# An antibody Fv against exodeoxyribonuclease III

The target is exodeoxyribonuclease III from Poeciliinae: DKIIVFFDLETTGLDTSQCDIIQLAAVCEERVFNKYTVPQQNIDEGATEVNGFTVQSGHLVLYESPVETIPIDDLLTSFIDFLRSFQRPVLLAAHNVKRFDAPVLTRVMKKYDLYPQFQQVVSGFLDTLLLSKRLFLGMQSYSQVSLVKIFLQRSYDAHNAEEDAKMLQELYKVWRPDQFTVLASTSEFI

The starting antibody, heavy chain (H:) then light chain (L:), each numbered straight through from its first residue: VH: EVKLEESGGGLVQPGGSMKLSCAASGFTLNVYFMNWVRQSPEKGLEWVAEIVNIPNNEAIYYAESVKERFTILRDDSKSSVYLQMNSLRAEDTGIYYCSRETVLDEGRGAFVMDVWGAGTTVTVSS VL: DIQMTQSPTSLSASVGETVTITCRTSENVGRYLTWYQQKQGKSPQVLVYNAKNLADGVPSRFSGSGSGTQYSLKINSLQPEDFGTYYCQHTWSWPYTFGGGTKLEIK

A model of the two together, with the target as the first chain:
Amino acid sequence: DKIIVFFDLETTGLDTSQCDIIQLAAVCEERVFNKYTVPQQNIDEGATEVNGFTVQSGHLVLYESPVETIPIDDLLTSFIDFLRSFQRPVLLAAHNVKRFDAPVLTRVMKKYDLYPQFQQVVSGFLDTLLLSKRLFLGMQSYSQVSLVKIFLQRSYDAHNAEEDAKMLQELYKVWRPDQFTVLASTSEFI
Amino acid sequence: EVKLEESGGGLVQPGGSMKLSCAASGFTLNVYFMNWVRQSPEKGLEWVAEIVNIPNNEAIYYAESVKERFTILRDDSKSSVYLQMNSLRAEDTGIYYCSRETVLDEGRGAFVMDVWGAGTTVTVSS
Amino acid sequence: DIQMTQSPTSLSASVGETVTITCRTSENVGRYLTWYQQKQGKSPQVLVYNAKNLADGVPSRFSGSGSGTQYSLKINSLQPEDFGTYYCQHTWSWPYTFGGGTKLEIK
Repeated sequence: DKIIVFFDLETTGLDTSQCDIIQLAAVCEERVFNKYTVPQQNIDEGATEVNGFTVQSGHLVLYESPVETIPIDDLLTSFIDFLRSFQRPVLLAAHNVKRFDAPVLTRVMKKYDLYPQFQQVVSGFLDTLLLSKRLFLGMQSYSQVSLVKIFLQRSYDAHNAEEDAKMLQELYKVWRPDQFTVLASTSEFI
Repeated sequence: EVKLEESGGGLVQPGGSMKLSCAASGFTLNVYFMNWVRQSPEKGLEWVAEIVNIPNNEAIYYAESVKERFTILRDDSKSSVYLQMNSLRAEDTGIYYCSRETVLDEGRGAFVMDVWGAGTTVTVSS
Repeated sequence: DIQMTQSPTSLSASVGETVTITCRTSENVGRYLTWYQQKQGKSPQVLVYNAKNLADGVPSRFSGSGSGTQYSLKINSLQPEDFGTYYCQHTWSWPYTFGGGTKLEIK
């Protein structure tokens, strides 16, 4: 059957039609993908305040530490290879993925002519924000930070894509959602 | 008008028991995280306990210094939070505040105690 | 438990001065650091959350900074209403802990 791979993006801004990817991280069980790329546009000041990324002399820096990067096209092909390696249709899961991560990733895959290969390995997107709202009515907040604190009894570094993806996987394991609710929170490719 | 009002404090002998109450008004109690925090001249502010309500579940946390002696309770029908304190010790003396914990900054999530009551004084003395 | 060490324990200053209060944590608490102000005879009130964000209604002369294990609260151009006790607190994990407080007194 389908395998669920949890992922998260850090980007240069919140405009899904324009922003660049800075970091893509994905997690399934103990397997981890985590790659960075130097964006082709300036990082919004608001984004830097949240995610800690800056570009200094053409190099990506996270909170004053240099970060090893690869070109965006290599990042995307490596990600597709990572997903293909599971040898099963993949459901990509992220928090608020329907409104943010899926539009961004889809646009970037199309820009680099990788969308057909991407569609061969991914069956759809699972939105964990929608999932949480269907599972748990009447909560004060459905932000990932709030959910992690409530269900996992901890805080974490909310704008580190690898840690974000790992926390979503742990939430899913604790929630043990039924397949109907998962399907209802899933968007298939158009 | 969001308000918290503590009551039930007073003088008690070491080893005794006491139950504090916190009446909430102006908000729906069961949506929020609720805390007890105490204050003494020697230790300043000290977090005591938290009760978190989630659908069909709740989670309760205690400071190590009060664990197994204190019990935090919630009664949504009375919009109240309670702190049952048993086996009281001199170091439990202080002003006990009830506080509401909320999430500010929906993006990153900040858990802050945004509403406090005026406090109720507990004195454990022989 | 995460230990929170505030310094100085007390501070005397004149109106118009700039003061800085520090909070050092025994573990990385990230952005989950809150500053509370407590005036004499009152309960604490939120001043700064997420290390550097001012709560509603807090004057811009207050600023918070820091990350990891070292945090600061700065008060520019001190006013008479700023005297009281300041506490840092983390919400990184249970148990929550507070710093020992910094009493700010008029000189």

The structures here are computer models and the verdicts on binding are computed scores; nothing has been measured.

## Around the target's Lys149

In the third heavy loop, H:Phe111 rests against the target's Val145, Ser146 and Lys149. In the third light loop, L:Trp94 lies against Lys149 and Gln153. What follows from H: phenylalanine 111 to serine together with L: tryptophan 94 to arginine?

The pair is predicted to diminish binding, so the template stays as it was. Neither new side chain settles into a reliable modelled position. Arginine probably suits this spot poorly because it brings a positive charge beside the positive Lys149, though the pair cannot show how much each replacement matters.

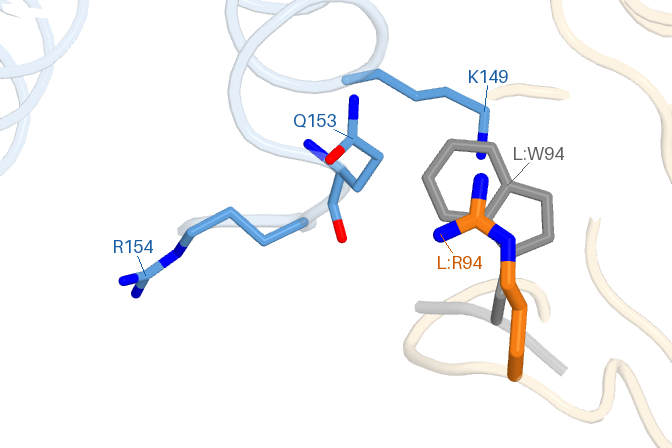
L: tryptophan 94 to arginine, with the old side chain in gray, the new one in orange and the target's Lys149, Gln153 and Arg154 in blue. Dashes in these pictures mark polar contacts in a single prediction; the text goes by what most predictions agree on, which may be fewer bonds.

Now take L: arginine 31 to asparagine, in the first light loop, with L: tyrosine 96 to phenylalanine, in the third. Arg31 only grazes the target's Glu49, while Tyr96 hydrogen-bonds to Lys149 and lies against it. How does the pair fare?

It is inferior to the template by the score and is set aside. The model gives no dependable contacts for either newcomer. Asparagine lacks the positive charge that could attract Glu49, which may contribute; phenylalanine also lacks tyrosine's hydroxyl, and the two effects remain unseparated.

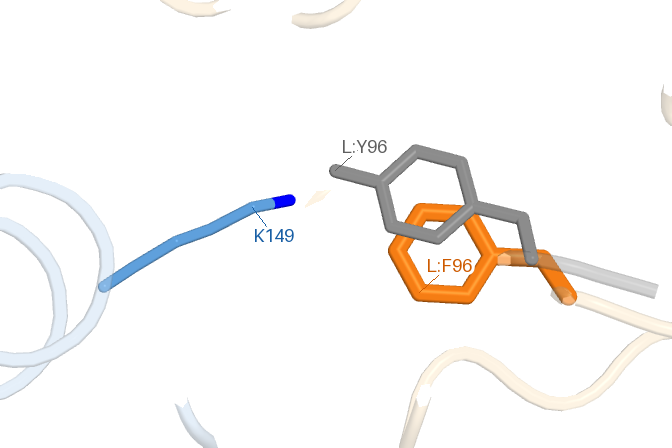
L: tyrosine 96 to phenylalanine, shown with the target's Lys149.

## Heavy-chain position 52 and its partners

H:Val52, in the second heavy loop, has no lasting contact with the target. Does H: valine 52 to isoleucine, a replacement that adds a little greasy bulk, change anything?

The modelled interface improves, and isoleucine enters the template. Ile52 now brushes Lys149, and the backbone of H:Val31 gains a hydrogen bond to Gln140. The larger side chain probably reaches the target a little better. As a single replacement, it earns the credit itself.

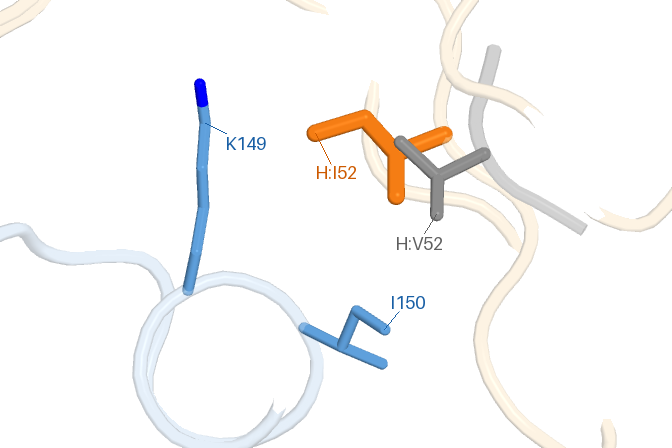
H: valine 52 to isoleucine, near the target's Lys149 and Ile150.

The next round joins H: isoleucine 52 to leucine with L: tyrosine 32 to phenylalanine. Ile52 has its light touch on Lys149; L:Tyr32, in the first light loop, leans on Ser155 and hydrogen-bonds to the backbone of Tyr156. Can both changes be absorbed?

Predicted affinity is lower, and the template is kept. No trustworthy placement emerges for either side chain. Phenylalanine has no hydroxyl with which to keep tyrosine's hydrogen bond, a likely part of the loss, but leucine may share the blame.

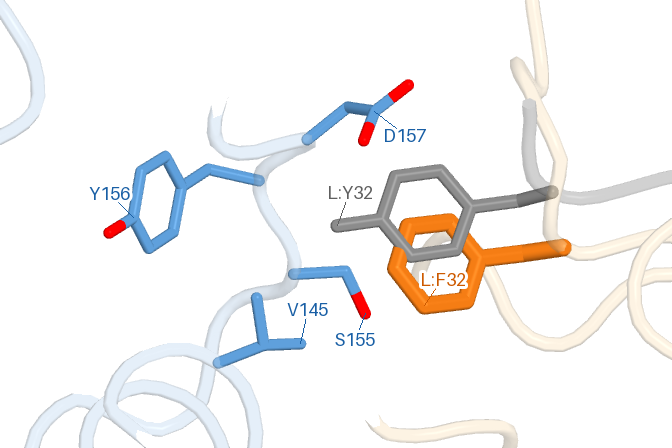
L: tyrosine 32 to phenylalanine, with the target's Val145, Ser155, Tyr156 and Asp157.

What if position 52 becomes acidic? Here H: isoleucine 52 to glutamate, again replacing the residue that grazes Lys149, comes with H: tyrosine 32 to tryptophan, in the first heavy loop, where Tyr32 rests on Gln140.

The combination is predicted to be very harmful, and neither replacement is retained. The model finds no secure pose for Trp32 or Glu52. Glutamate gives up isoleucine's greasy surface, and its attraction to Lys149 evidently does not rescue the pair.

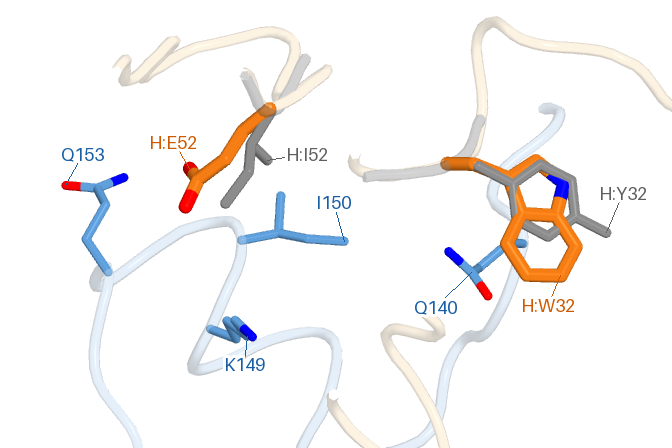
H: isoleucine 52 to glutamate and H: tyrosine 32 to tryptophan, laid onto the earlier design's pose beside the target's Gln140, Lys149, Ile150 and Gln153.

## The third loops and their aromatic residues

H:Phe111 still covers Val145, Ser146 and Lys149. L:Trp92, in the third light loop, rests on Ser155 and Tyr156, and its backbone hydrogen-bonds to Ser155. How much does the interface depend on these rings, if H: phenylalanine 111 to glycine is joined by L: tryptophan 92 to valine?

By the score, the variant is far inferior, and the template stands. Contacts at both positions become unreliable in the model. The likely reason is lost aromatic surface, although the two sites are not tested separately.

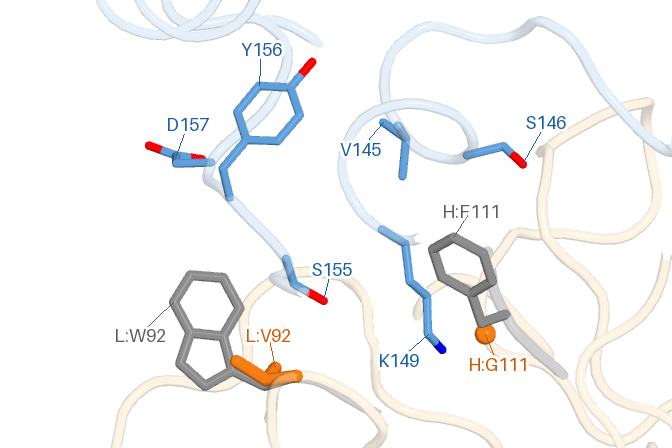
L: tryptophan 92 to valine and H: phenylalanine 111 to glycine, laid onto the earlier design's pose near the target's Val145, Ser146, Lys149, Ser155, Tyr156 and Asp157.

Would a different ring serve at L:92? L: tryptophan 92 to phenylalanine is tried with H: tyrosine 32 to serine and H: proline 55 to aspartate. The old residues touch Ser155 and Tyr156, Gln140, and the pair Phe136 and Phe151, respectively.

The trio is predicted to diminish binding severely and goes no further. None of the three finds a believable pose. Aspartate sets a charge against two greasy phenylalanines, a plausible cost, but the round cannot say whether Phe92 would be acceptable alone.

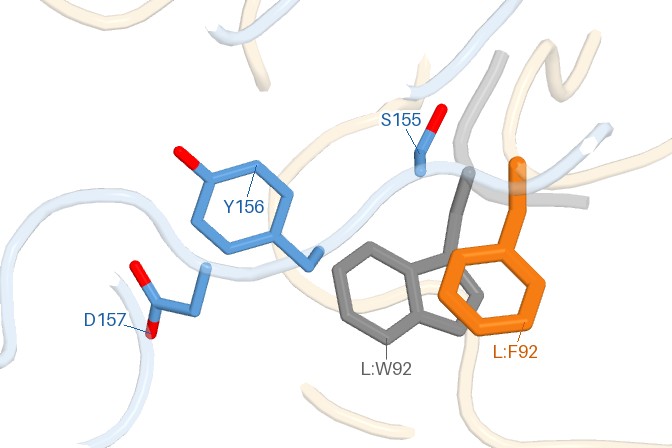
L: tryptophan 92 to phenylalanine, with the target's Ser155, Tyr156 and Asp157.

Another trio combines H: tyrosine 32 to histidine, H: glycine 109 to glutamate and H: phenylalanine 111 to glutamine. Tyr32 sits on Gln140, Gly109 just reaches Val145, and Phe111 covers Val145, Ser146 and Lys149. Can more polar side chains take over?

Predicted affinity is much lower, and the template is unchanged. The model cannot place any of the three with confidence. Glutamine lacks phenylalanine's greasy ring, which probably hurts, with the other two replacements as possible contributors.

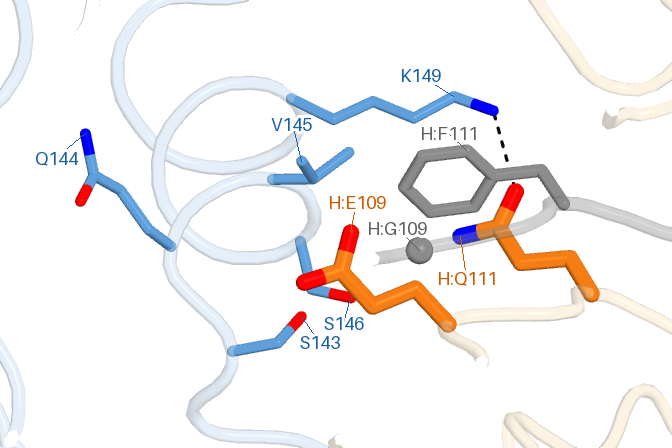
H: phenylalanine 111 to glutamine and H: glycine 109 to glutamate, near the target's Ser143, Gln144, Val145, Ser146 and Lys149.

What about L: tryptophan 92 to leucine with L: tyrosine 96 to glycine? Trp92 keeps its contacts with Ser155 and Tyr156, and Tyr96 its hydrogen bond to Lys149.

The modelled interface deteriorates sharply, so both originals remain. Neither position retains a dependable contact. Leucine is greasy but smaller than tryptophan and has no ring, which may leave Ser155 and Tyr156 poorly covered; glycine's share is unknown.

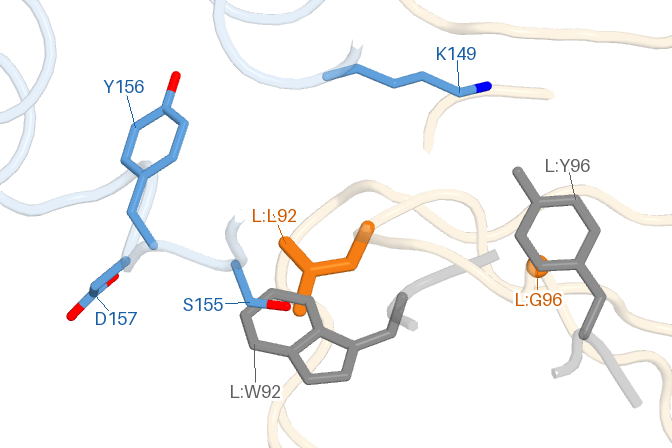
L: tryptophan 92 to leucine and L: tyrosine 96 to glycine, with the target's Lys149, Ser155, Tyr156 and Asp157.

## The third heavy loop beside Gln140

H:Thr102 hydrogen-bonds to Gln140, and H:Gly107 skims His159. What do H: threonine 102 to serine and H: glycine 107 to aspartate do together?

They are predicted to boost binding, and both join the template. Ser102 has only a faint contact with Gln140, while Asp107 lightly meets Ser143. H:Val103 now rests on Gln140, but H:Phe111 lets go of Val145. This mixed exchange does not clearly explain the gain.

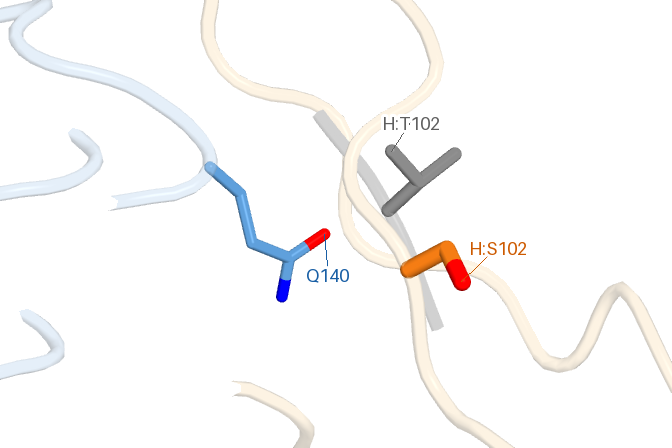
H: threonine 102 to serine, beside the target's Gln140.

H:Glu101 forms a salt bridge with Lys149, and L:Tyr96 hydrogen-bonds to the same lysine. Can the interface afford H: glutamate 101 to aspartate plus L: tyrosine 96 to leucine?

The pair is superior by the score and becomes part of the template. Asp101 merely skirts Gln140, and Leu96 has no lasting contact. Elsewhere, H:Phe111 reaches Ile150, H:Ile54 shifts from Ile150 to Phe151, the backbone of L:Thr91 gains a hydrogen bond to Lys149, and L:Tyr32 loses Val145. These changes offer no simple reason for the improvement.

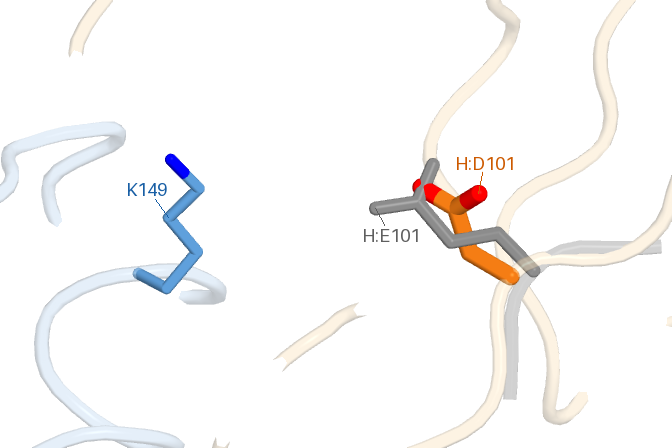
H: glutamate 101 to aspartate, beside the target's Lys149.

Does the methyl group at H:102 matter now? H: serine 102 to threonine restores the starting residue where serine makes only a slight contact with Gln140.

The replacement is predicted to be harmless, with no real change, and the template keeps serine. Threonine touches Gln140 just as lightly. Both are small and carry a hydroxyl, so their similarity makes sense. Serine therefore seems an unlikely source of the earlier gain, though the surroundings have changed since.

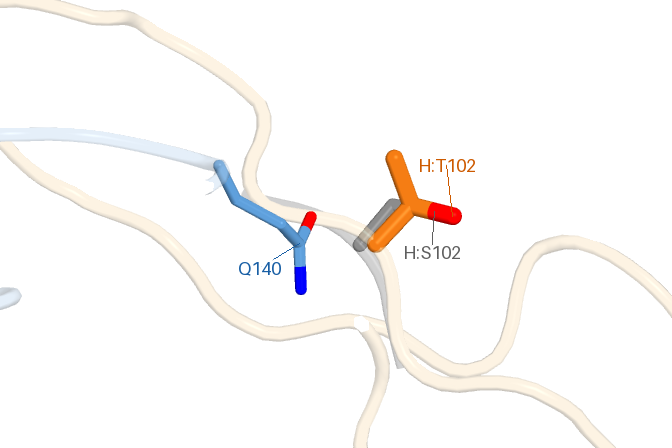
H: serine 102 to threonine, beside the target's Gln140.

## Position 32 in each chain

L:Tyr32 leans on Ser155 and hydrogen-bonds to the backbone of Tyr156. What does L: tyrosine 32 to serine reveal when tried alone?

A large drop in predicted affinity, and tyrosine stays. Serine finds no stable place in the model. It keeps a hydroxyl but is far smaller and has no ring, so tyrosine's size is probably needed here. With nothing else altered, the loss belongs to this position.

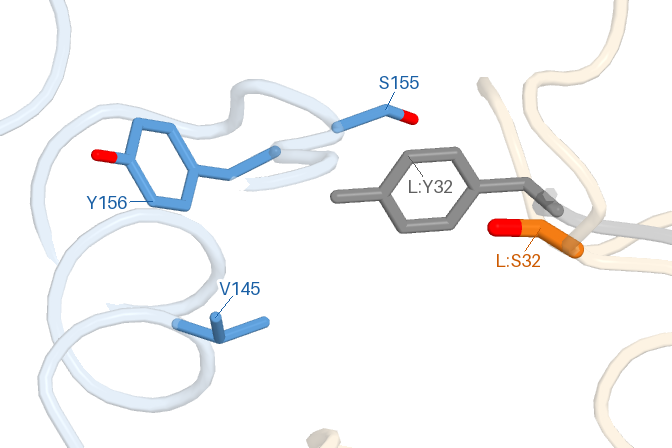
L: tyrosine 32 to serine, with the target's Val145, Ser155 and Tyr156.

On the heavy chain, Tyr32 rests on Gln140 and Asp101 just meets that same residue. Is H: tyrosine 32 to arginine, with H: aspartate 101 to glutamate, a good exchange?

The two are predicted to be harmful together, and the template is retained. Yet Arg32 both leans on Gln140 and hydrogen-bonds to it, and Glu101 regains the salt bridge with Lys149. Meanwhile H:Phe111 loses Ile150 and the backbone of L:Thr91 loses its bond to Lys149. Those losses may outweigh the gains, but the contacts do not settle it.

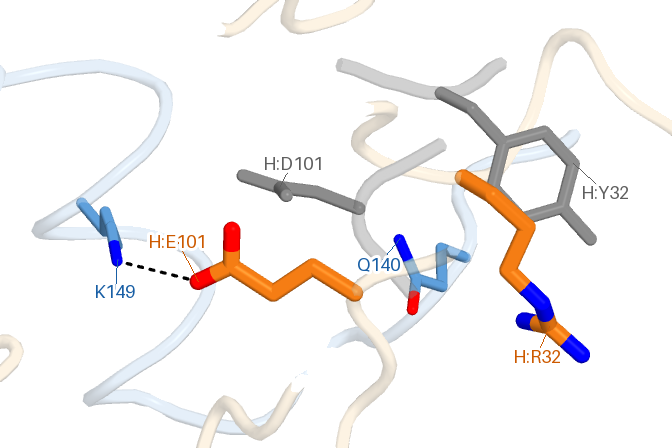
H: tyrosine 32 to arginine and H: aspartate 101 to glutamate, with the target's Gln140 and Lys149.

## The helix surface at Ser146, Lys149 and Ile150

Three replacements arrive together: H: phenylalanine 33 to glutamate, H: phenylalanine 111 to histidine and L: tryptophan 94 to tyrosine. Phe33 lies on Lys149 and Ile150, Phe111 on Ser146, Lys149 and Ile150, and Trp94 on Lys149 and Gln153. Does added polarity suit this surface?

Here the modelled interface improves, and all three are adopted. Glu33 remains against Ile150; His111 keeps all of Phe111's contacts and adds a hydrogen bond to Ser146; Tyr94 hydrogen-bonds to Lys149. H:Glu50 also gains a salt bridge with Lys149, H:Ile52 reaches Ile150, and the backbone of H:Asp101 bonds to Gln140. In return, H:Val31 leaves Gln140, and the backbones of L:Thr91 and L:Trp92 lose bonds to Lys149 and Ser155. Polar groups meeting polar neighbors are a likely benefit, shared among three replacements.

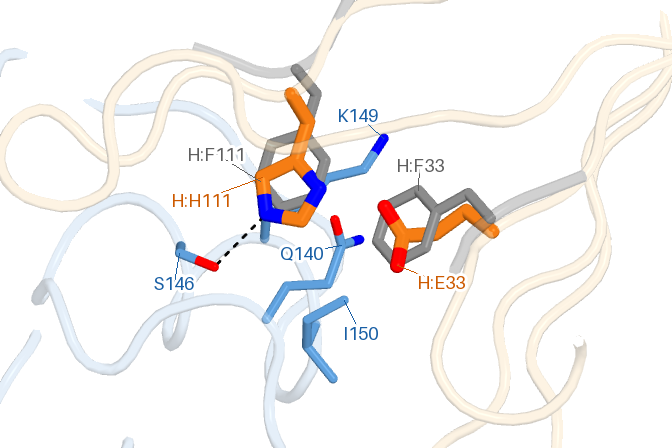
H: phenylalanine 111 to histidine and H: phenylalanine 33 to glutamate, with the target's Gln140, Ser146, Lys149 and Ile150.

Asp101's backbone now bonds to Gln140, and H:Arg108 lightly meets Ser143 and Val145. What is the effect of H: aspartate 101 to glutamate with H: arginine 108 to lysine?

Binding is predicted to be stronger, and both replacements are kept. Glu101 preserves the backbone bond and adds a salt bridge with Lys149; Lys108 has the same slight contacts as arginine. L:Tyr94 loses its bond to Lys149. The attraction between Glu101 and Lys149 probably helps, though the pair is not separated.

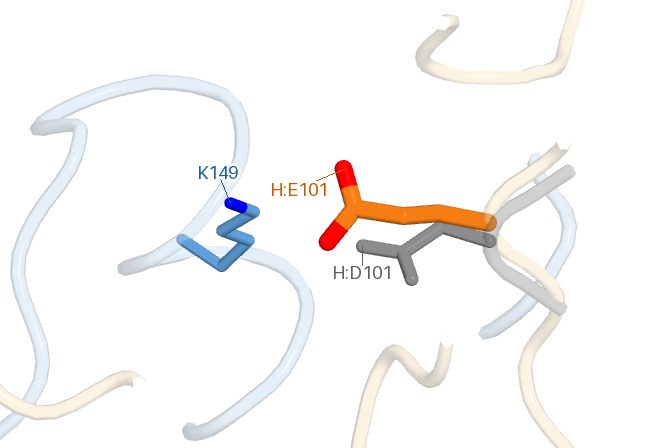
H: aspartate 101 to glutamate, beside the target's Lys149.

This last template is the best design overall, and its predicted binding is far better than the starting antibody's: VH: EVKLEESGGGLVQPGGSMKLSCAASGFTLNVYEMNWVRQSPEKGLEWVAEIINIPNNEAIYYAESVKERFTILRDDSKSSVYLQMNSLRAEDTGIYYCSRESVLDEDKGAHVMDVWGAGTTVTVSS VL: DIQMTQSPTSLSASVGETVTITCRTSENVGRYLTWYQQKQGKSPQVLVYNAKNLADGVPSRFSGSGSGTQYSLKINSLQPEDFGTYYCQHTWSYPLTFGGGTKLEIK

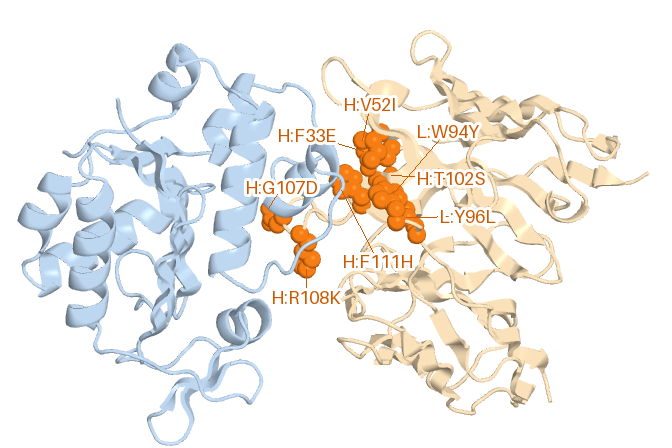
The whole final complex, with the target in pale blue, the binder in pale orange and the side chains that differ from the start as orange spheres.

## What this target wants from a binder

The predictions favor a large aromatic residue with a hydroxyl at L:32, facing Ser155 and Tyr156. Serine alone is very costly there, and phenylalanine appears in a losing pair. They also favor tryptophan at L:92: valine, phenylalanine and leucine all fall in strongly losing combinations, though never alone.

At H:32, tyrosine against Gln140 is the safest choice, since tryptophan, serine, histidine and arginine all appear in losing groups. At H:111, a ring seems useful: phenylalanine works and histidine joins a winning trio, while serine, glycine and glutamine accompany losses. Isoleucine at H:52 beats valine directly; leucine and glutamate are doubtful.

Lys149 favors acidic partners, as with H:Glu50 and H:Glu101 in the final model. Aspartate at H:101 also appears in a winning pair, and glutamate in a losing one, so context matters. Arginine at L:94 is best avoided, while tyrosine is acceptable. L:96 looks more forgiving, as leucine there sits in a winning pair, and serine and threonine are interchangeable at H:102.

Finally, the predictions favor keeping H:Pro55 against Phe136 and Phe151 rather than risking a charge there, although aspartate was tried only in company.